# Editing a nanobody against ribosomal protein uS9

The target is small ribosomal subunit protein uS9.

Target sequence: MAQVQYQGTGRRKNSVARVRLVPGTGKITMNGKPAEEYIPFANIREDMVQPFGVTETKGQYDVFVNVNGGGFSGQAGATRHGIARALLEVDPDFRGVLKSTGLLTRDARMKERKKPGLKKARKASQFSKR

Starting nanobody: QVQLVESGGSLVQPGGSLRLSCAASGRTLSGYVIGWFRQAPGKEREFVAAIMWAGGNTNYADSAKGRFTLSRDNTKNTVYLQMNSLKPDDTAVYYCAAARTAPRLKRASLVDYWGQGTQVTVSS

Predicted structure:
């Protein structure tokens, strides 16, 4: 039996996320675990699901993510990018709003080797904004 | 591939209540948002309410909030619009509609499937 499914691959820094959207209730599963367990930081999870907000599709899809590389912030960014790309399969008309809010911009070309300021948590992070 | 059949339209007095039904048939509804538009004489179709089939989340136009309730019955593939406190301004042909996303269902030109409509008349 065929199921409705939309897919997108996202990247952020060293992280790669393969995202699948299935009609559902908004549940997010990352690497086999609930997103709340996988990324225990609510602000990061809220940023991750931003594409559903700008397309007004909150609660319409369950999300399944296979993600690797990087830390929680990078993996959430990769997931956000993958969700945005999967939403283009849902409706190509979403491209305008997703593009204008920067959610389709890939940063897969980010090389982490020379960004030493990114290791500093909150003390000096104001200088490494990019 | 989705067929929508409305029923339940009737003449009611102001302040009365009415329940509209939309029976949906077709391959799968899980990828759709189902809802209602209405068209008063001489006016364009306007959005009334929508429900996401898979998740059950609802959305209402301002004119319907607090008076209309949308629900679904998965076993009958049917969406219900319970209309309370009806006003003469609610007089219209009510159309069941289906689209793949909530934004598409809010604009009549983007709806994928329409029913034939059922007449609701609120008059003394």
């Amino acid at each position: 039996m065929a199921q409705v499914q939309y897919q997108g691959t996202g990247r952020r820094k060293n992280s790669v996320a393969r995202v699948r959207l299935v009609p559902g209730t908004g549940k997010i599963t990352m690497n086999g675990k609930p997103a709340e367990e996988y990324i225990p930081f609510a602000n990061i999870r809220e940023d991750m699901v931003q594409p559903f907000g700008v397309t007004e599709t909150k609660g319409q899809y369950d999300v399944f993510v296979n993600v690797n590389g990087g830390g929680f912030s990078g993996q959430a960014g990769a997931t956000r990018h993958g969700i945005a790309r999967a939403l283009l399969e849902v409706d190509p008309d979403f491209r305008g709003v997703l593009k204008s809010t920067g959610l389709l911009t890939r940063d897969a070309r980010m090389k982490e080797r020379k960004k030493p300021g990114l290791k500093k948590a909150r003390k000096a992070s104001q200088f490494s904004k990019r | 591939q989705v067929q929508l059949v409305e029923s339940g339209g009737s003449l009611v007095q102001p302040g009365g209540s009415l329940r509209l039904s939309c029976a949906a048939s077709g391959r799968t509804l899980s990828g759709y948002v189902i809802g209602w538009f209405r068209q008063a004489p001489g006016k364009e179709r306007e959005f009334v309410a929508a429900i996401m089939w898979a998740g059950g989340n609802t959305n209402y136009a301002d004119s319907a909030k607090g008076r209309f309730t949308l629900s679904r019955d998965n076993t009958k593939n049917t969406v219900y619009l319970q209309m309370n406190s009806l006003k003469p301004d609610d007089t219209a042909v009510y159309y069941c509609a289906a689209a793949r996303t909530a934004p598409r269902l809010k604009r009549a030109s983007l709806v994928d499937y329409w029913g034939q409509g059922t007449q609701v008349t609120v008059s003394s």

Every structure and every effect on binding described here is computed, not measured, and reflects how a structure prediction model rates the interface.

## CDR2 and the target's loops

The first variant makes three edits to the nanobody (numbered sequentially along the chain): Val33→Pro in CDR1, and Ala54→Asp and Asn57→Asp in CDR2. Val33 grazes target Gln60, Ala54 rests on target Pro23 and Gly24, and Asn57 just reaches target Lys58 and Gly59. Predicted binding is reduced, so the starting design stays. The model can no longer place the nanobody reliably. Two acidic side chains may be costly to bury against these loops, and proline may strain the backbone.

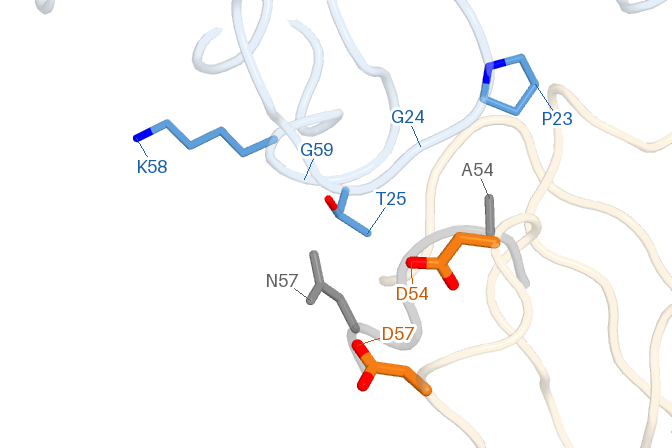
Ala54→Asp and Asn57→Asp near target Pro23, Gly24, Lys58 and Gly59, with old side chains in gray, new ones in orange and target residues in blue. Throughout, dashed lines are the polar contacts of just the one model drawn; some don't hold up in repeat predictions, and the text doesn't count them.

Next, Asn57→Leu is paired with Thr101→Val in CDR3. Asn57 has only its light contacts, while Thr101 lies against target Phe94. Predicted affinity is higher, and this becomes the best design so far. Val101 meets both target Thr57 and Phe94, whereas Leu57 finds no lasting partner. A hydrogen bond forms from the binder's Ala102 backbone to target Gln60, and one from binder Gly55 to target Gly24 is lost. Valine swaps threonine's hydroxyl for a methyl, which probably suits the aromatic ring, though either edit could contribute.

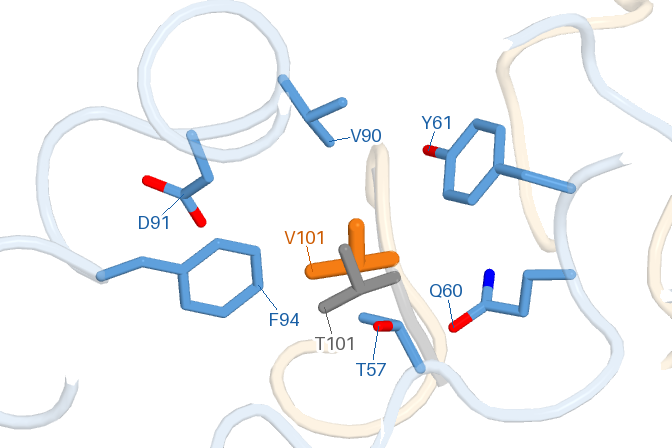
Thr101→Val among target Thr57, Gln60 and Phe94, with the old binder laid onto the new pose.

## Around target Glu56 and Gln60

Building on Leu57 and Val101, a variant adds Gly31→Leu, Met52→Leu and Pro103→Asn. Gly31 brushes target Pro23, Met52 leans on target Gln60, and Pro103 sits against target Glu56. The combination is predicted to impair binding severely and is dropped. No dependable binding geometry emerges. One possibility is that CDR3 needs proline's rigid ring to hold its shape.

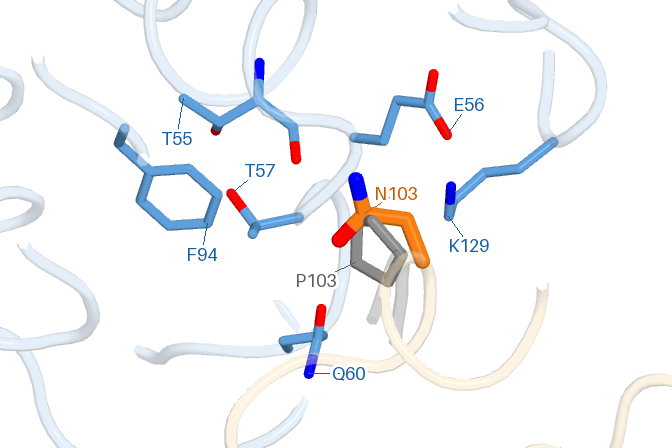
Pro103→Asn near target Glu56, Thr57 and Phe94, with the variant laid onto the earlier design's pose.

Arg27→Leu and Met52→His replace a CDR1 residue that skims target Met1 and the methionine beside target Gln60. This variant is inferior by the score and is not kept. Its placement is uncertain, so contacts cannot explain the result, although a stiff ring may fit poorly where methionine can bend.

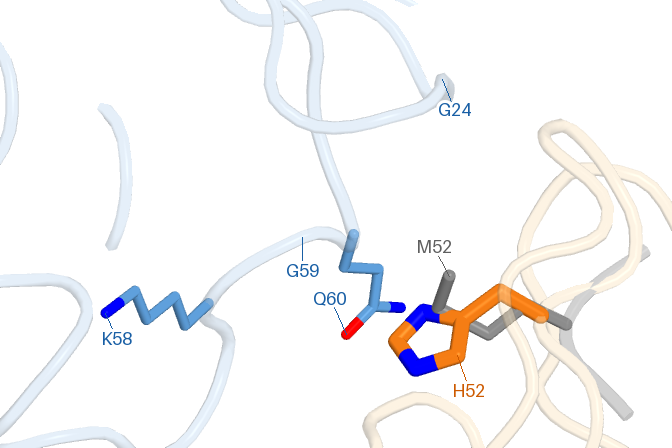
Met52→His beside target Gly24, Gly59 and Gln60.

Pro103→Lys comes with Arg107→Gln, both in CDR3. The proline contacts target Glu56, and the arginine has no consistent partner. Predicted affinity is much lower, and both edits are discarded. A lysine near a glutamate might suggest a salt bridge, but the model finds no convincing complex. Any attraction may be too little to make up for losing the proline.

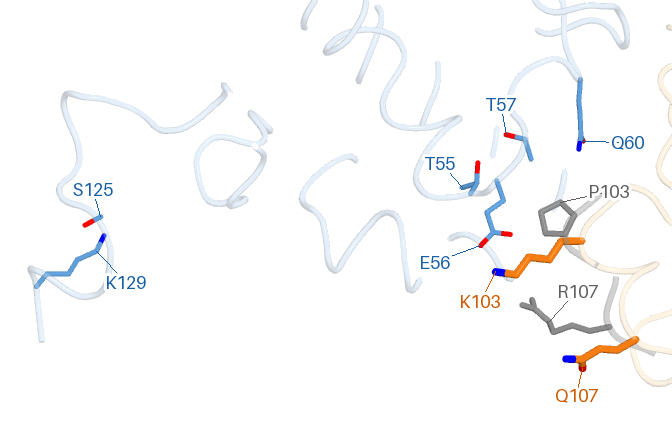
Pro103→Lys and Arg107→Gln, shown with target Thr55, Glu56, Thr57 and Lys129.

## CDR1 and CDR2 near target Val4 and Pro23

The next variant combines Gly31→Val, Met52→Ser and Ala54→His. In the best design so far, Gly31 is at the fringe of target Pro23, Ala54 lies against that proline, and Met52 contacts target Gln60. Predicted binding is greatly improved, and all three edits are carried forward.

Val31 now reaches target Val4, and His54 covers target Pro23 and Gly24. Ser52 makes only glancing contacts, but two unedited binder residues settle in: Val33 against target Gln60, and Leu57 against target Thr57 and Gly59. A plausible reading is that shrinking residue 52 lets its neighbours approach, while the larger residues at 31 and 54 fill open space.

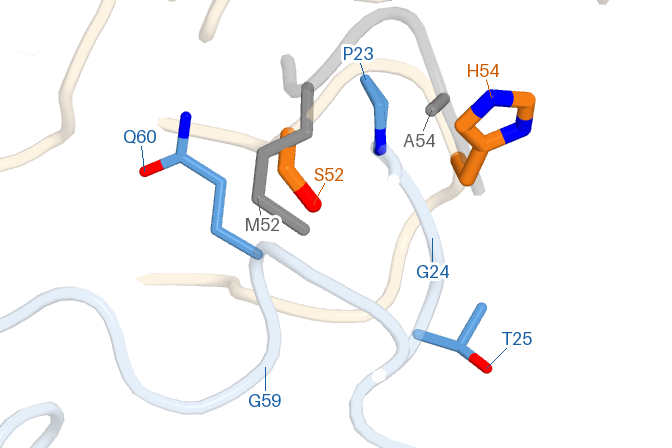
Ala54→His and Met52→Ser facing target Pro23, Gly24, Gly59 and Gln60.

His54→Ala and Val101→Thr restore two starting residues. His54 covers target Pro23 and Gly24, and Val101 now lies against target Asp91 and Phe94. The pair is predicted to impair binding, so histidine and valine stay. Ala54 keeps only target Gly24, and Thr101 only target Phe94. The binder also loses Ala102's hydrogen bond to target Gln60 and Pro103's contact with target Phe94, which suggests a looser fit in both loops.

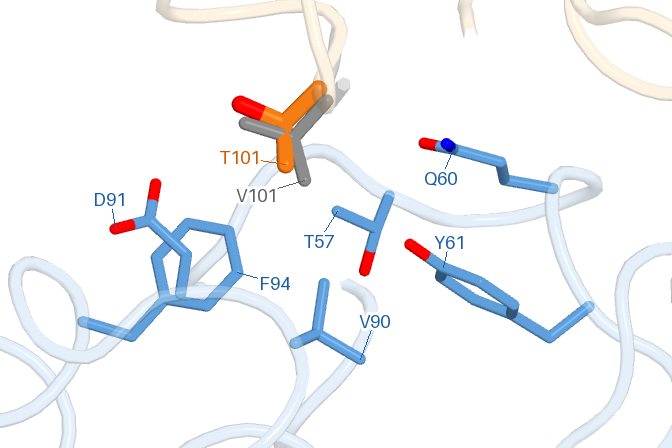
Val101→Thr among target Thr57, Gln60, Asp91 and Phe94.

Val31→Ala trims the side chain on target Val4, while Ser52→Met enlarges one that lightly meets target Gly24, Gly59 and Gln60. By the score, this variant is far inferior, and it is set aside. Ala31 still touches target Val4, and Met52 regains target Gln60. Binder Thr28, Arg100 and Val101 even pick up target Val4, Asp91 and Thr57, respectively. However, Leu57 loses target Thr57 and Gly59, and Val101 loses target Asp91. Methionine may prop CDR2 away from the surface, a reminder that new contacts need not mean a better fit.

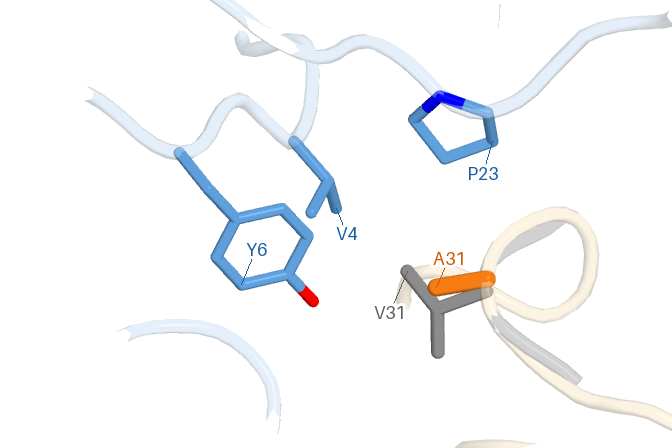
Val31→Ala beside target Val4, Tyr6 and Pro23.

## The Phe94 patch and the flanking loops

Gly56→Asp, Val101→Pro and Arg104→Asn arrive together. Gly56 skims the target loops around Gly24 and Gly59, Val101 contacts target Asp91 and Phe94, and Arg104 forms salt bridges with target Asp91 and Asp93. Predicted binding is sharply reduced, leaving the best design so far in place. The model cannot settle on a complex. Asparagine has no charge to sustain those bridges, a likely cost, and the other edits may distort their loops.

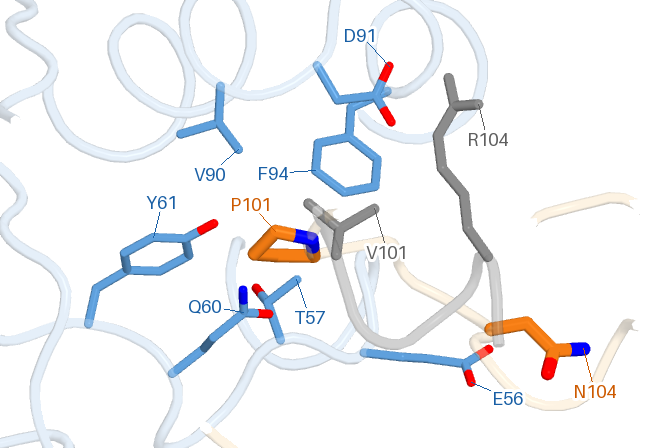
Val101→Pro and Arg104→Asn near target Asp91 and Phe94, with the variant laid onto the earlier design's pose.

Val31→Tyr puts an aromatic ring where valine meets target Val4, and Leu57→Gly removes the side chain lying along target Thr57 and Gly59. Predicted affinity is far lower, and neither edit stays. With no reliable structure, the cause is open: tyrosine may be too large, or glycine may leave a gap.

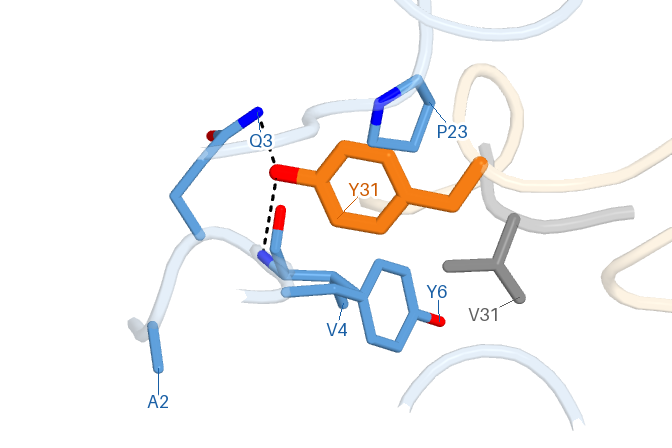
Val31→Tyr near target Gln3, Val4, Tyr6 and Pro23.

Another variant carries His54→Leu, Leu57→His and Pro103→Phe. On the target, His54 contacts Pro23 and Gly24, Leu57 contacts Thr57 and Gly59, and Pro103 contacts Glu56 and Phe94. The result is much inferior by the score and is not adopted. The nanobody's position becomes uncertain, perhaps because three fitted side chains change shape at once. Nearby target Phe94 is apparently not enough to make a second aromatic ring pay off in this combination.

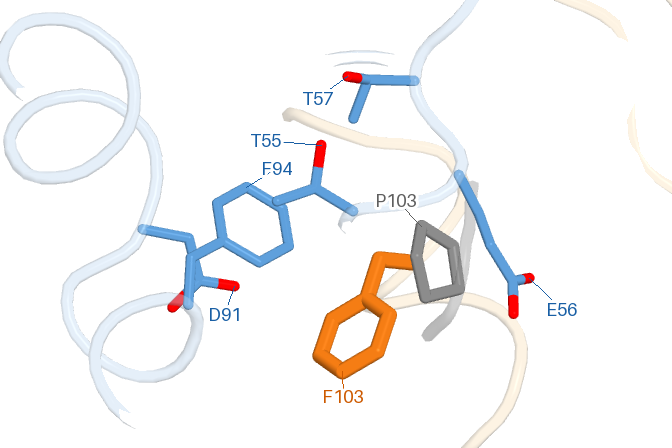
Pro103→Phe beside target Glu56, Thr57, Asp91 and Phe94.

Thr28→Asn, Ser52→Asp and Ala102→Ser place one edit in each CDR. Thr28 grazes target Val4, Ser52 sits loosely by target Gly24, Gly59 and Gln60, and Ala102's backbone bonds to that glutamine. Together they are predicted to impair binding greatly and are dropped. No trustworthy arrangement is found. Serine could in principle keep the backbone bond, so a partly buried charge at 52 is a reasonable suspect.

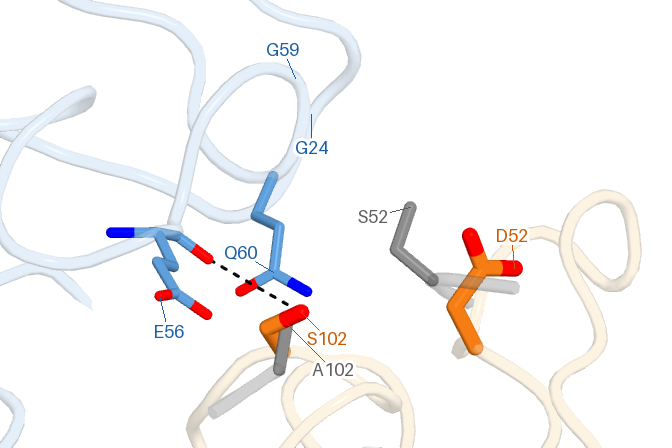
Ala102→Ser and Ser52→Asp around target Gly24, Glu56, Gly59 and Gln60.

Ser30→Asp alters a residue at the edge of target Pro23, and Arg104→Leu replaces the partner of target Asp91 and Asp93. Predicted binding falls steeply, so the best design so far stands. The model offers no clear docking. As with asparagine at 104, leucine leaves the two target aspartates without their positive partner, though the new acid at 30 may also matter.

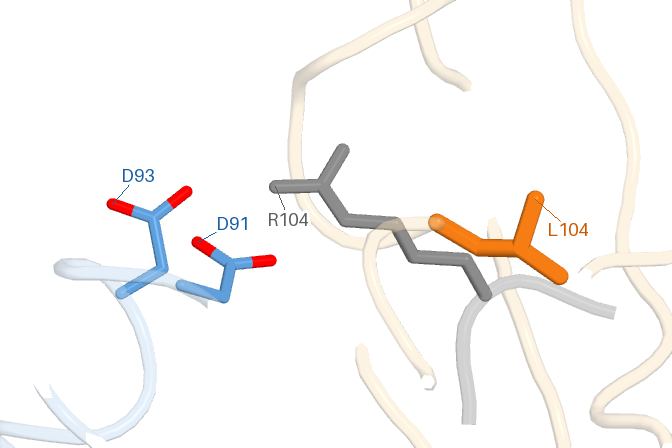
Arg104→Leu opposite target Asp91 and Asp93.

Thr28→Ile and Ser30→Lys edit residues in faint contact with target Val4 and Pro23, while Pro103→Leu edits the one against target Glu56 and Phe94. This variant has much lower predicted affinity and is passed over. Its binding mode is unresolved. Polar, charged, aromatic and aliphatic replacements for Pro103 have now all accompanied large losses, which hints that backbone shape matters here, although none is tested alone.

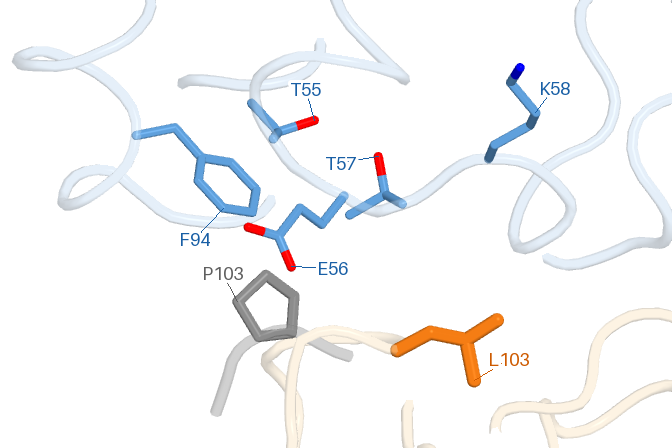
Pro103→Leu near target Glu56, Thr57 and Phe94, with the variant laid onto the earlier design's pose.

Gly56→Glu adds a side chain where the binder passes close to target Gly24, Thr25, Lys58 and Gly59. Its companion, Val101→Leu, lengthens the residue on target Asp91 and Phe94. Predicted binding is strongly reduced, and both are discarded. The complex is too uncertain to read contacts from. Leucine may overfill a space that suits valine, and position 56 may have no room for an acid.

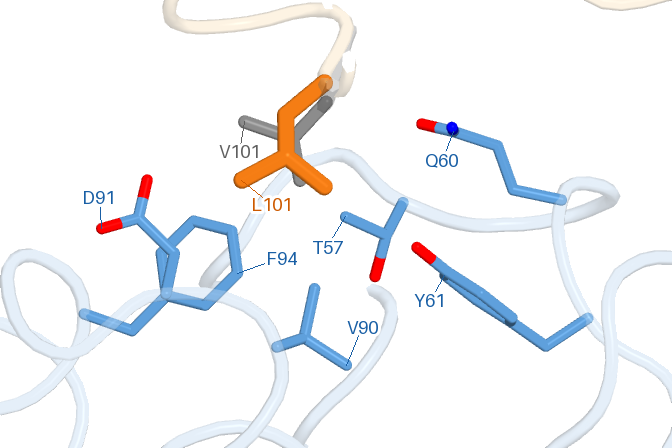
Val101→Leu among target Thr57, Tyr61, Val90, Asp91 and Phe94.

## Contacts at binder positions 31 and 57

Val31→Gly, His54→Gly and Val101→Thr change the residues that meet target Val4, target Pro23 and Gly24, and target Asp91 and Phe94, respectively. The variant is far inferior by the score and goes no further. Gly31 only brushes target Pro23, Gly54 only brushes target Gly24 and Thr25, and Thr101 retains target Phe94 alone. The loss exceeds that of the earlier His54→Ala and Val101→Thr pair, suggesting that side chains at 31, 54 or both supply useful contact or stiffness.

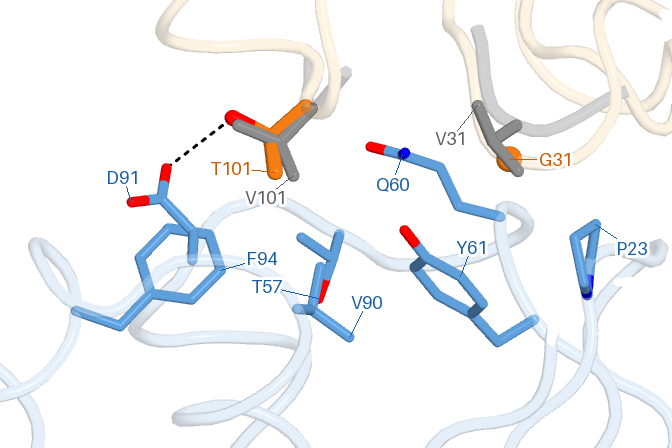
Val101→Thr and Val31→Gly, shown with target Pro23, Asp91 and Phe94.

Ser30→Thr, Val31→Gln and Leu57→Glu come next. Ser30 borders target Pro23, Val31 rests on target Val4, and Leu57 lies along target Thr57 and Gly59. A large drop in predicted affinity rules the set out. The model is unsure where the nanobody sits. Two nonpolar contact residues have become polar or charged, probably making them harder to bury.

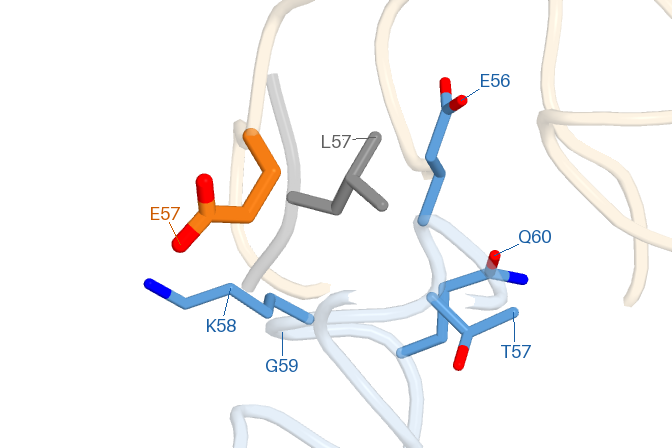
Leu57→Glu beside target Glu56, Thr57, Lys58, Gly59 and Gln60.

Ser30→Lys is paired with Leu57→Ile, changing the light contact with target Pro23 and the branching of the side chain on target Thr57 and Gly59. Predicted binding is greatly reduced, so neither is kept. Lys30 still only grazes target Pro23, while Ile57 shifts to target Gln60. In CDR3, Val101 trades target Asp91 for Thr57, and Pro103 loses target Phe94. Isoleucine's shape may nudge the whole binder, though the lysine could share the blame.

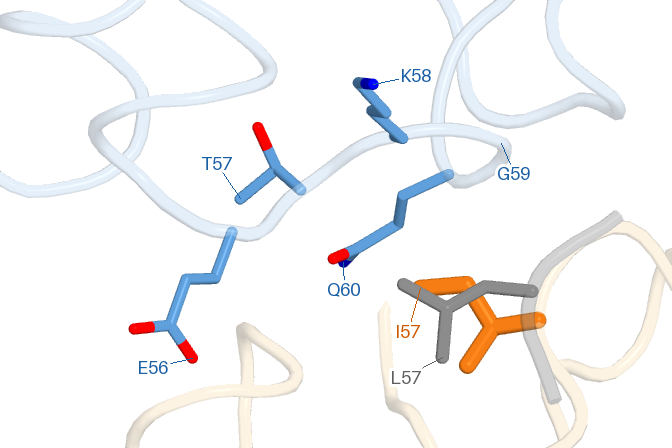
Leu57→Ile alongside target Thr57, Gly59 and Gln60.

## The whole interface

The best design overall carries Gly31→Val, Met52→Ser, Ala54→His, Asn57→Leu and Thr101→Val. It is far superior to the start by the score, and its interface is modelled with confidence.

Final nanobody: QVQLVESGGSLVQPGGSLRLSCAASGRTLSVYVIGWFRQAPGKEREFVAAISWHGGLTNYADSAKGRFTLSRDNTKNTVYLQMNSLKPDDTAVYYCAAARVAPRLKRASLVDYWGQGTQVTVSS

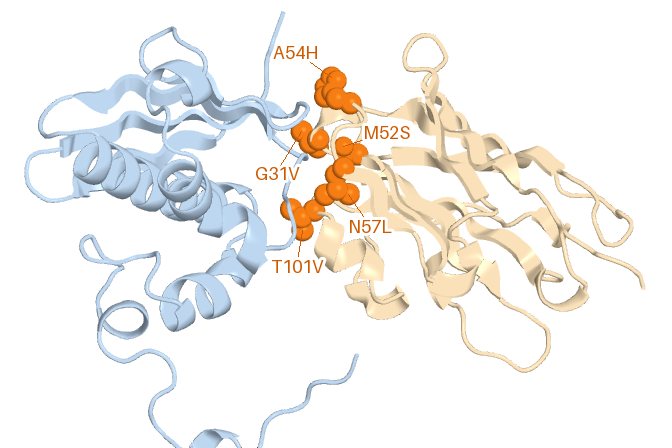
The final complex, with the target in pale blue, the binder in pale orange and the side chains that differ from the start as orange spheres.

In CDR1 and CDR2, the predictions favor uncharged side chains of the right size. Binder Val31 meets target Val4, Val33 meets target Gln60, the His54 ring covers target Pro23 and Gly24, and Leu57 lies along target Thr57 and Gly59. A small serine at 52 appears to make room for this fit.

In CDR3, they favor a compact, nonpolar Val101 against target Asp91 and Phe94, and a rigid Pro103 against target Glu56 and Phe94. The backbones of binder Arg100 and Ala102 hydrogen-bond to target Gln60. Positive side chains complete the interface: Arg104 pairs with target Asp91 and Asp93, and the never-edited Lys106 with target Glu56.

The predictions disfavor adding acids to CDR2, restoring bulk at binder position 52, stripping side chains from 31, 54 or 57, and replacing Pro103 or Arg104. Even isoleucine at 57 and leucine at 101 appear in much poorer variants, so shape seems to count as well as hydrophobicity. Because every variant combines edits, each of these preferences is an inference from the pattern across variants.